Engineer: The surface this nanobody covers is a mostly helical patch on a DUF721 domain-containing protein from Bacteroidota, where threonines and hydrophobic side chains lie among glutamines and charged residues.

The target sequence: MRRQKAVLLGDLFGEFLKSEGLEQGIKRMEVFEAWDTTVGVRITELTSEKFFKDGRLYCKISSSVARTQLFTQRLEIIKKINDIMGSKIVKEIIFK

The starting nanobody: EVQLVESGGGVVQPGGSLRLSCAASGFTFSKYYMSWVRQAPGKGPEWVSSIFDDGGLKLYADSVKGRFTISRDNSKNTLYLQMNSLRPEDTALYYCARDKPPARRSGRGDYYDHSSQGTLVTVSS

Predicted starting complex, target first:
């Protein structure tokens, strides 16, 4: 049986979809790690939830004063995150 | 060896000002985020302020925002805290700390890998 040469197209699609889902998950985690690195240890603890979709990074910040400070400086934060990522993947940060 | 040595503490009246300095050596200062932390008598440590490695972002605790200003001079390996409009509740031992990278933290409260011994600030009439 020549299993390597007989891999069905459906099997290849399944492996591709699984791989794409894993790559998206890894990329999302890399954005979250870049957030933690960028904002430092204290704000990382205050960030209770993170979500990333379509270039928008959503961050729930448990301190209203910290949230305001981060919003004011959001363009610098975006730049630092994208420098870490190596591309302009984050376009916008939404603070909740 | 990493060394952090602070100075500038003392006794001041309410409404007064003090400027704390923290001299760093034994590491590449410009690659680390730095923080000020204080501990009042009978209380646990309280984060005061943090500053990014390039000085671009500055963050403050609610209790000090608008009154304290953190800054750094990477050419002199020195971290600063300008404290204005001091109140009796600002009385504490103040120390500077080098922030631990988030990937190296072992859990909650594990923010710093090195800290100074502290300088006492007393706000009292």
């Amino acid at each position: 049986m020549r299993r390597q040469k007989a891999v069905l197209l459906g099997d290849l699609f399944g492996e591709f979809l699984k791989s794409e889902g894993l790559e998206q998950g890894i990329k999302r985690m890399e954005v979250f790690e870049a957030w933690d690195t960028t904002v430092g240890v204290r704000i990382t603890e205050l960030t209770s939830e993170k979500f990333f979709k379509d270039g928008r990074l959503y961050c729930k910040i448990s301190s209203s004063v910290a949230r305001t400070q981060l919003f004011t400086q959001r363009l610098e934060i975006i730049k630092k995150i994208n420098d870490i990522m190596g591309s302009k993947i984050v376009k916008e940060i939404i603070f909740k | 060896e990493v060394q952090l040595v602070e100075s500038g503490g003392g006794v001041v009246q309410p409404g007064g000002s003090l400027r704390l300095s923290c001299a760093a050596s034994g590491f590449t200062f410009s690659k680390y985020y730095m923080s000020w932390v204080r501990q009042a008598p009978g209380k646990g440590p309280e984060w005061v302020s943090s500053i990014f490695d390039d000085g671009g972002l500055k963050l403050y605790a609610d209790s000090v925002k608008g009154r304290f200003t953190i800054s750094r001079d990477n050419s002199k390996n020195t971290l600063y805290l300008q404290m204005n409009s001091l109140r009796p509740e600002d009385t504490a031992l103040y120390y500077c700390a080098r922030d631990k990278p988030p990937a190296r933290r072992s859990g909650r409260g594990d923010y710093y890998d090195h800290s100074s011994q502290g300088t006492l600030v007393t706000v009292s009439s």

How should I read the comparisons?

Analyst: Every structure and outcome is a computed prediction, with nothing measured in a lab. Each mutant is compared with the parent sequence, meaning the best design so far. Numbering runs sequentially along each chain and follows no antibody scheme.

Engineer: What does K100Y do in the binder's CDR3 loop?

Analyst: It is predicted to weaken binding. Lys100 only grazes the target's Val41, and with tyrosine the complex has no reliable modelled arrangement. So faint a contact doesn't explain the loss.

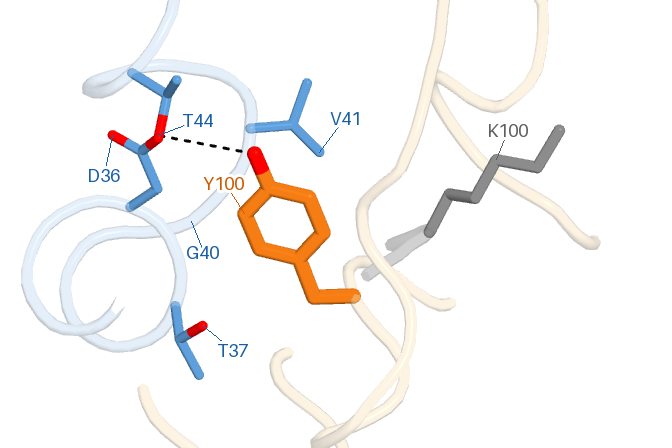
K100Y near target residues Asp36, Thr37 and Val41, with the old side chain gray, the new one orange and the target's residues blue. Throughout, dashed lines are the polar contacts of just the one model drawn; the description keeps to bonds found in a majority of the models.

Engineer: And G56L, in CDR2?

Analyst: That substitution is predicted to be neutral. Gly56 just brushes the target's Gln73 and Glu76, and leucine does the same. There seems to be room for a side chain, but little for a hydrophobic one to grip. Glycine stays.

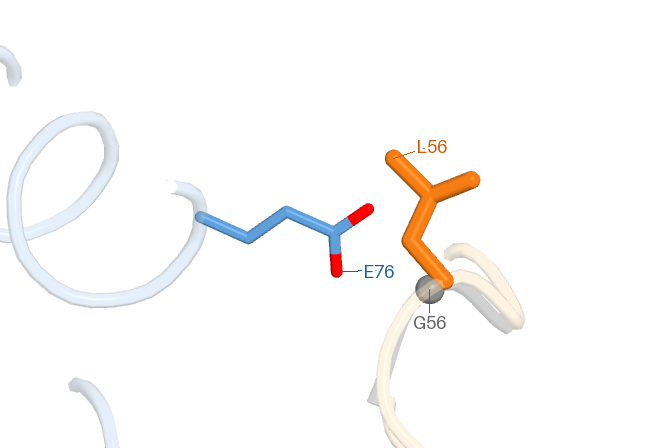
G56L beside the target's Glu76.

Engineer: How about L57R, next door?

Analyst: The mutant comes out behind in the prediction. Leu57 rests against the target's Gln73, whereas the arginine version cannot be placed with confidence. A compact nonpolar side chain may fit against this helix better than a long, charged one that is costly to shield from water.

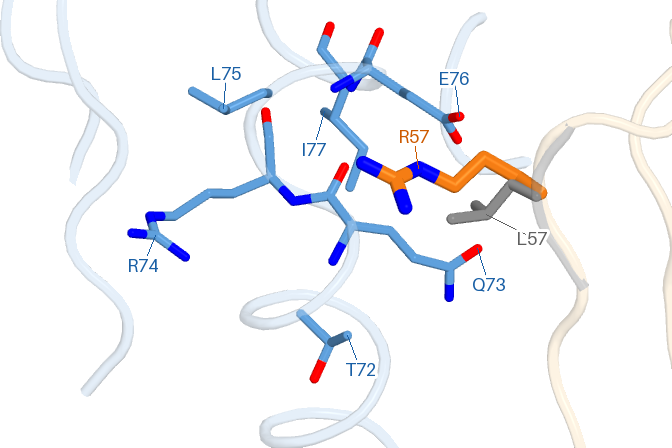
L57R laid onto the parent's pose, near target residues Gln73, Glu76 and Ile77.

Engineer: What happens with P102R in CDR3?

Analyst: It is predicted to be deleterious. Pro102 lies against the target's Asp36 and Thr37. Arginine could in principle pair with that aspartate, but no dependable binding geometry emerges. Proline restricts the backbone, so the substitution may cost both a snug contact and the loop's shape.

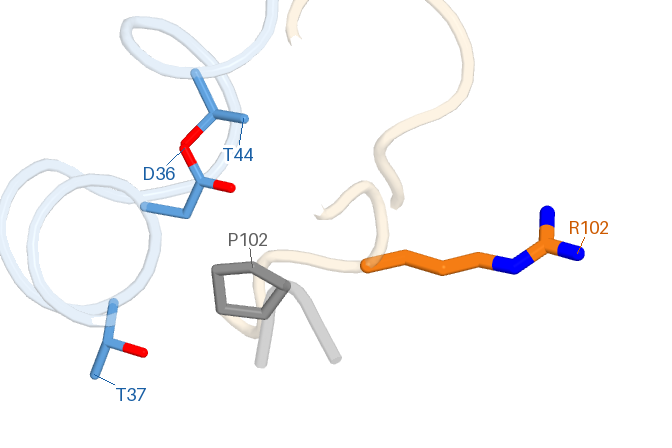
P102R with target residues Asp36, Thr37 and Thr44.

Engineer: And D99Y, at the start of that loop?

Analyst: This mutant is predicted to bind more weakly. Asp99 makes only glancing contact with the target's Val41, and the tyrosine version has no well-defined placement. Although an aromatic ring can suit a valine neighbour, there may be too little space for one here.

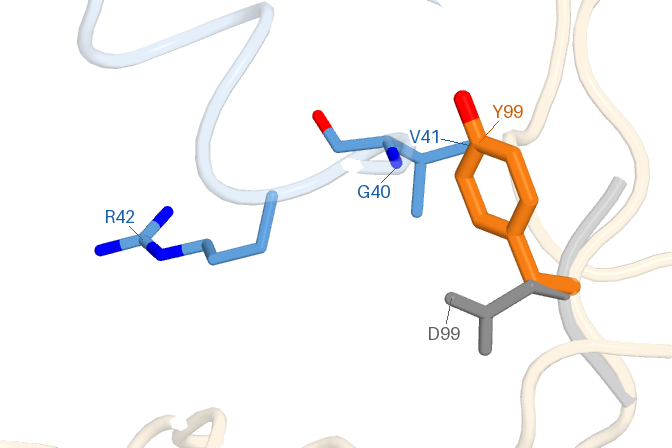
D99Y superimposed on the parent's pose, by target residues Gly40, Val41 and Arg42.

Engineer: What about D99R at the same position?

Analyst: It too is predicted to weaken binding. The light touch on the target's Val41 gives way to an uncertain complex. Since tyrosine and arginine both add bulk and remove a negative charge, I infer that the small, acidic Asp99 helps CDR3 hold its shape.

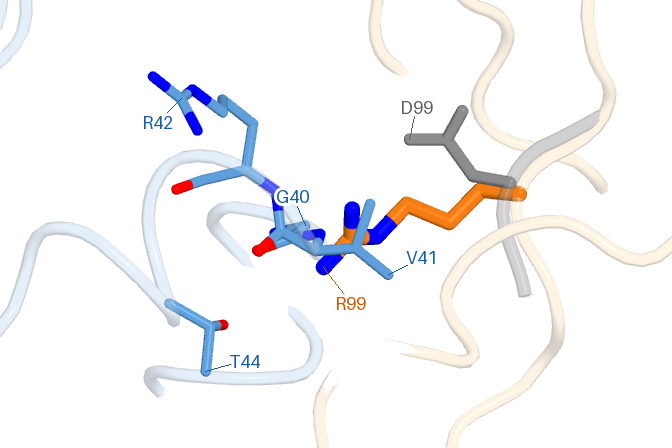
D99R overlaid on the parent's pose, with target residues Val41, Arg42 and Thr44.

Engineer: Back in CDR2, how does G56D fare?

Analyst: It is predicted to be damaging. Gly56 sits at the fringe of the target's Gln73 and Glu76, and with aspartate the binder's position becomes unclear. The larger leucine is tolerated, so repulsion from Glu76 is a likelier cause than crowding.

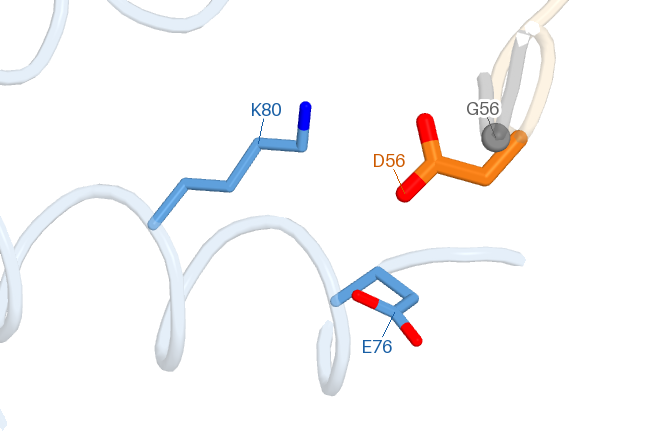
G56D near the target's Glu76 and Lys80.

Engineer: What does L57Y give?

Analyst: Weaker predicted binding. Leucine's packing against the target's Gln73 has no trustworthy counterpart in the mutant. Taken with the arginine result, this suggests a site that suits a moderately sized aliphatic group better than a larger side chain with a polar tip.

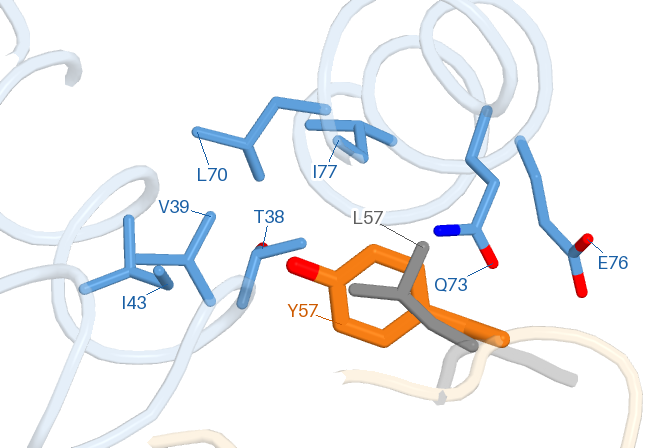
L57Y among target residues Thr38, Ile43, Gln73 and Ile77.

Engineer: And Y33V, in CDR1?

Analyst: It comes out behind in the prediction, so the starting design remains the parent sequence. Tyr33 hydrogen-bonds to the target's backbone at Thr37 and Thr38 while lying against Thr38 and Gly40. Valine lacks both the reach and the hydroxyl, which may be why no convincing complex forms.

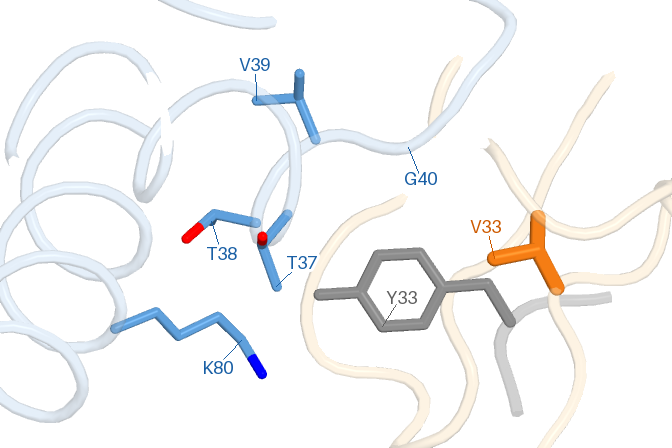
Y33V facing the target stretch from Thr37 to Gly40.

Engineer: What is the effect of D53W in CDR2?

Analyst: It is predicted to strengthen binding greatly. Asp53 forms a salt bridge with the target's Lys80, and tryptophan gives that up to lean on the target's Thr37. Elsewhere, the binder's Tyr33 gains a hydrogen bond to the backbone of target Val39, and its Leu57 now meets target Thr38. Burying a broad ring may be worth more than an ion pair that competes with water. D53W joins the parent sequence.

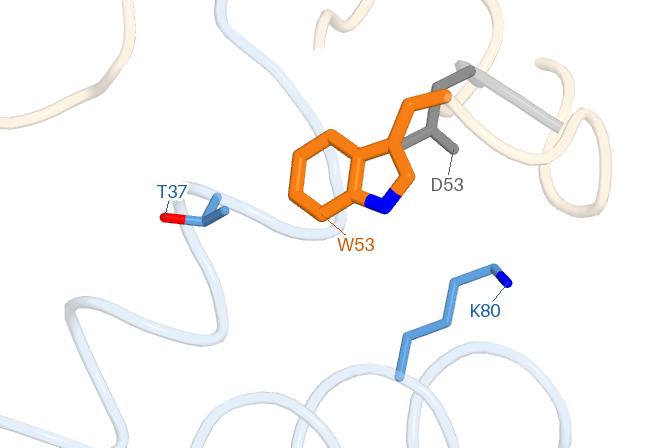
D53W with the target's Thr37 and Lys80.

Engineer: On that background, what about K58T?

Analyst: The substitution is predicted to be beneficial, and it is carried forward. Lysine and threonine both hydrogen-bond to the target's Gln73 through their own backbone, so the contacts don't account for the gain. A shorter, uncharged side chain might steady this end of CDR2.

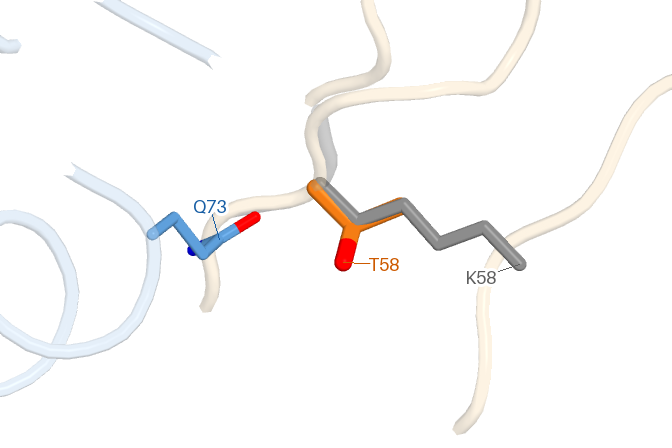
K58T beside the target's Gln73.

Engineer: How does Y33Q compare?

Analyst: It is predicted to bind more weakly. In the current parent sequence, Tyr33 hydrogen-bonds to the target's backbone at Thr38 and Val39 and covers Thr38 through Gly40. Glutamine still bonds to the backbone, at Thr37 and Thr38, but the packing is gone. Hydrogen bonds alone apparently cannot replace the ring.

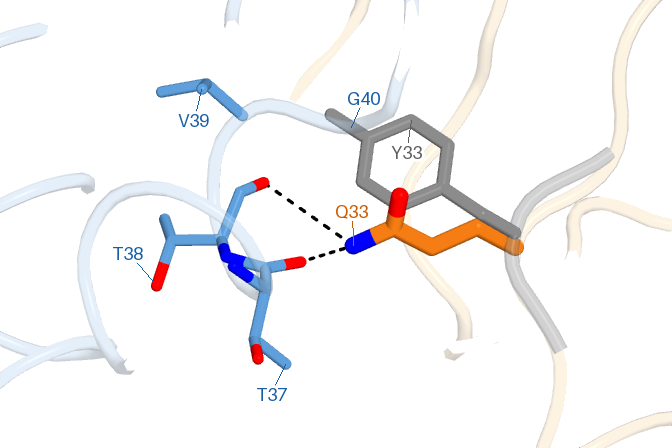
Y33Q alongside target residues Thr37, Thr38, Val39 and Gly40.

Engineer: And A103N, in CDR3?

Analyst: That one is predicted to be deleterious. Neither alanine nor asparagine keeps a consistent contact with the target, so the interface offers no direct explanation. An effect on the loop's conformation is possible.

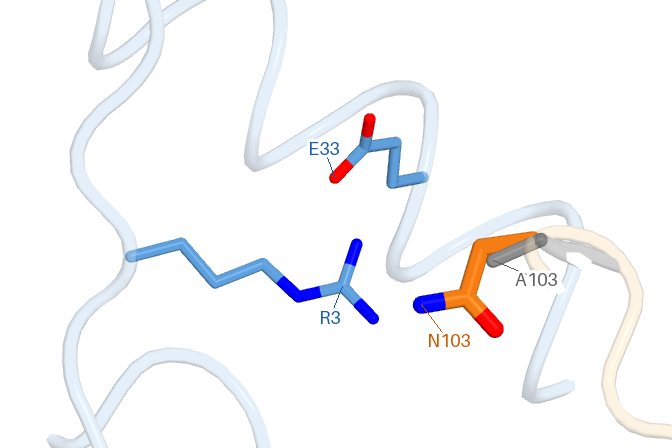
A103N with the target's Arg3 and Glu33.

Engineer: Where does Y33T land?

Analyst: Far behind in the prediction. Tyrosine's hold on the target from Thr38 to Gly40 gives way to a complex too uncertain to interpret. Threonine has a hydroxyl, but probably carries it too close to its own backbone to span the gap, and it offers no flat face for packing.

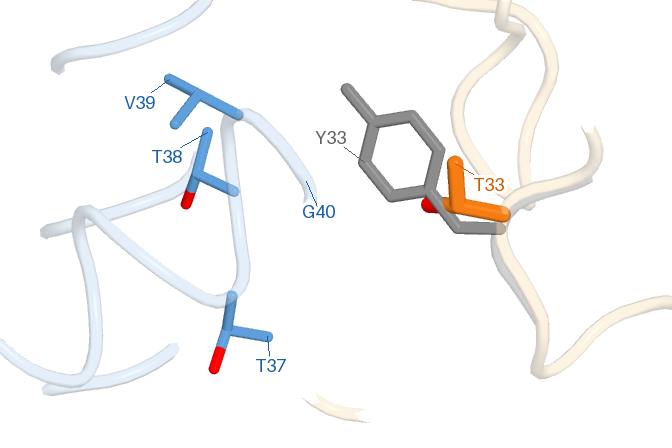
Y33T opposite target residues Thr37 through Gly40.

Engineer: What does F52R do in CDR2?

Analyst: It is predicted to be highly damaging. Phe52 sits against the target's Thr38 and Lys80, while the arginine mutant finds no settled placement. A long, positively charged side chain here could crowd its neighbours and repel Lys80.

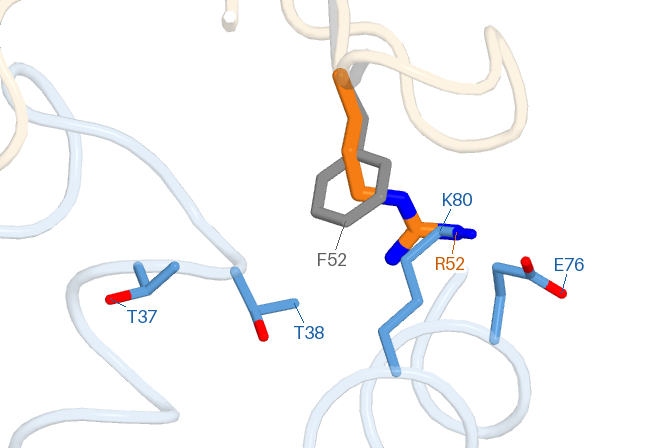
F52R laid onto the parent's pose, near target residues Thr38, Glu76 and Lys80.

Engineer: And Y33H?

Analyst: It is predicted to weaken binding sharply. Histidine hydrogen-bonds to the backbone of the target's Thr37, but loses tyrosine's bonds to Thr38 and Val39 along with its packing. Valine, glutamine, threonine and histidine all fall short, which suggests that the site needs a large ring and a far-reaching hydroxyl together.

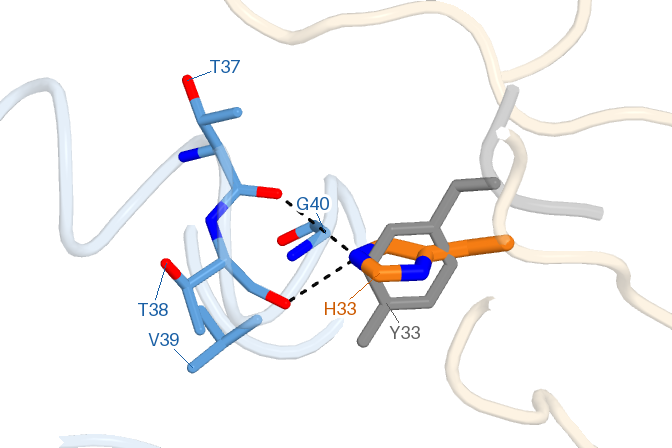
Y33H next to the target segment from Thr37 to Gly40.

Engineer: What about D54I, in CDR2?

Analyst: This mutant is predicted to bind much more weakly. Asp54 makes a salt bridge with the target's Lys80, despite lying near the like-charged Glu76. Isoleucine removes both the attraction and the repulsion, and no reliable complex remains. The bridge seems to matter more, perhaps especially now that binder position 53 no longer supplies one.

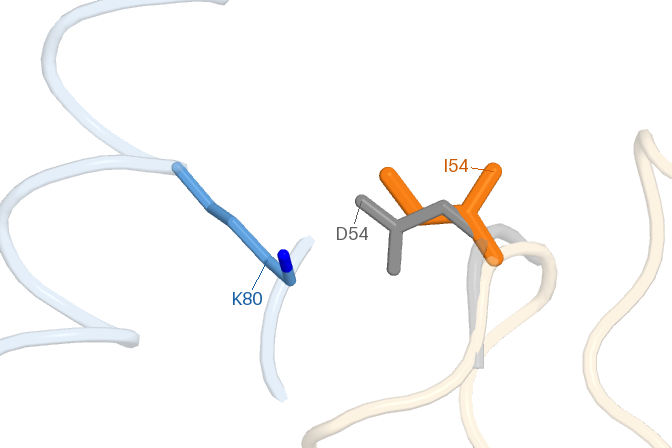
D54I beside the target's Lys80.

Engineer: How does F52S fare?

Analyst: It comes out far ahead in the prediction and enters the parent sequence. Where phenylalanine presses on the target's Thr38 and Lys80, serine hardly reaches Lys80. Its neighbours take over: the binder's Trp53 now packs against both Thr38 and Lys80, and its Leu57 adds contact with target Glu76. A small residue probably lets them settle closer, which neither phenylalanine nor arginine would allow.

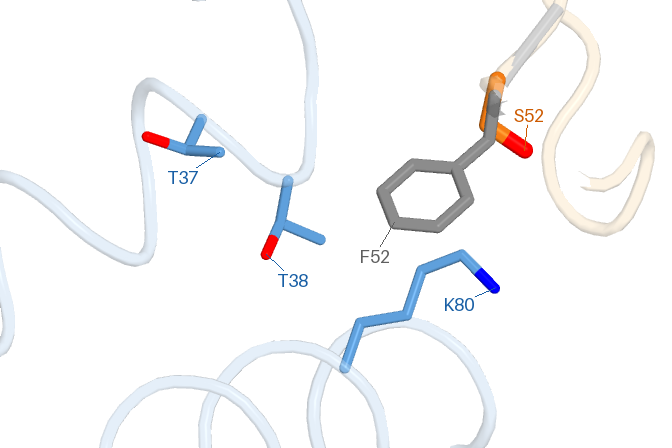
F52S with target residues Thr37, Thr38 and Lys80.

Engineer: And T58S?

Analyst: It is predicted to be tolerated, with no clear change, so threonine stays. Serine keeps the same backbone hydrogen bond to the target's Gln73. Threonine's extra methyl group appears unimportant, and either small polar residue serves.

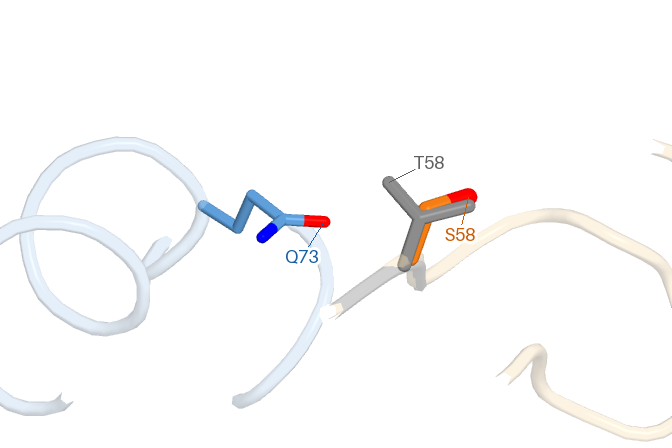
T58S next to the target's Gln73.

Engineer: Which design stands best overall?

Analyst: The one carrying F52S, D53W and K58T. It is predicted to bind far more tightly than the starting nanobody, and its interface is modelled with confidence.

Its sequence: EVQLVESGGGVVQPGGSLRLSCAASGFTFSKYYMSWVRQAPGKGPEWVSSISWDGGLTLYADSVKGRFTISRDNSKNTLYLQMNSLRPEDTALYYCARDKPPARRSGRGDYYDHSSQGTLVTVSS

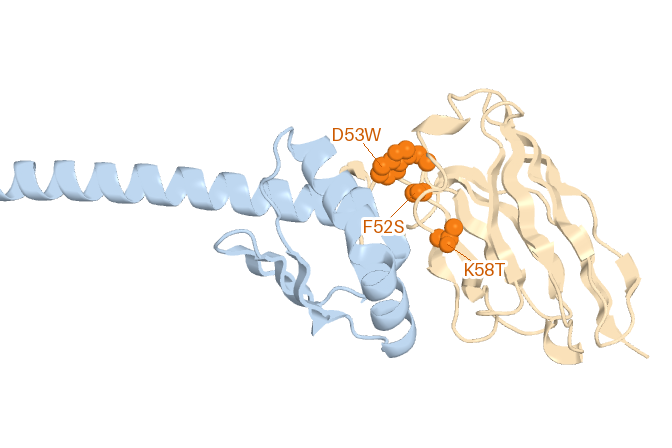
The whole final complex, with the target pale blue, the binder pale orange and the side chains of F52S, D53W and K58T as orange spheres.

Engineer: So what does this target want from a binder?

Analyst: The predictions favor close packing over the target's Thr37 to Gly40 and along its helix from Gln73 to Lys80. Binder position 33 does best with tyrosine, which combines ring contact with hydrogen bonds to the target's backbone. Tryptophan at 53 spans the target's Thr37, Thr38 and Lys80 when a small serine sits at 52. Aspartate at 54 pairs with Lys80, and leucine at 57 nestles among Thr38, Gln73, Glu76, Ile77 and Lys80. Position 58 bonds through its backbone, with threonine and serine about equally suitable.

In CDR3, the predictions favor keeping Asp99 and Pro102, both of which lie against the target's Val41 in the final model, along with Lys100 and Ala103. The binder's Arg105 forms a salt bridge with target Glu45, and its Tyr111 hydrogen-bonds to target Arg42. From the framework, Trp47 and Leu59 cover the target's Arg42 and Ile43 respectively. No mutant tests Arg105, Tyr111, Trp47 or Leu59, so their importance rests on the modelled contacts alone.

The predictions argue against bulk or positive charge at binder position 52, an acid at 56 near the target's Glu76, and larger side chains at 57 or 99. They also disfavor giving up the ring of Tyr33, the charge of Asp54 or the rigidity of Pro102.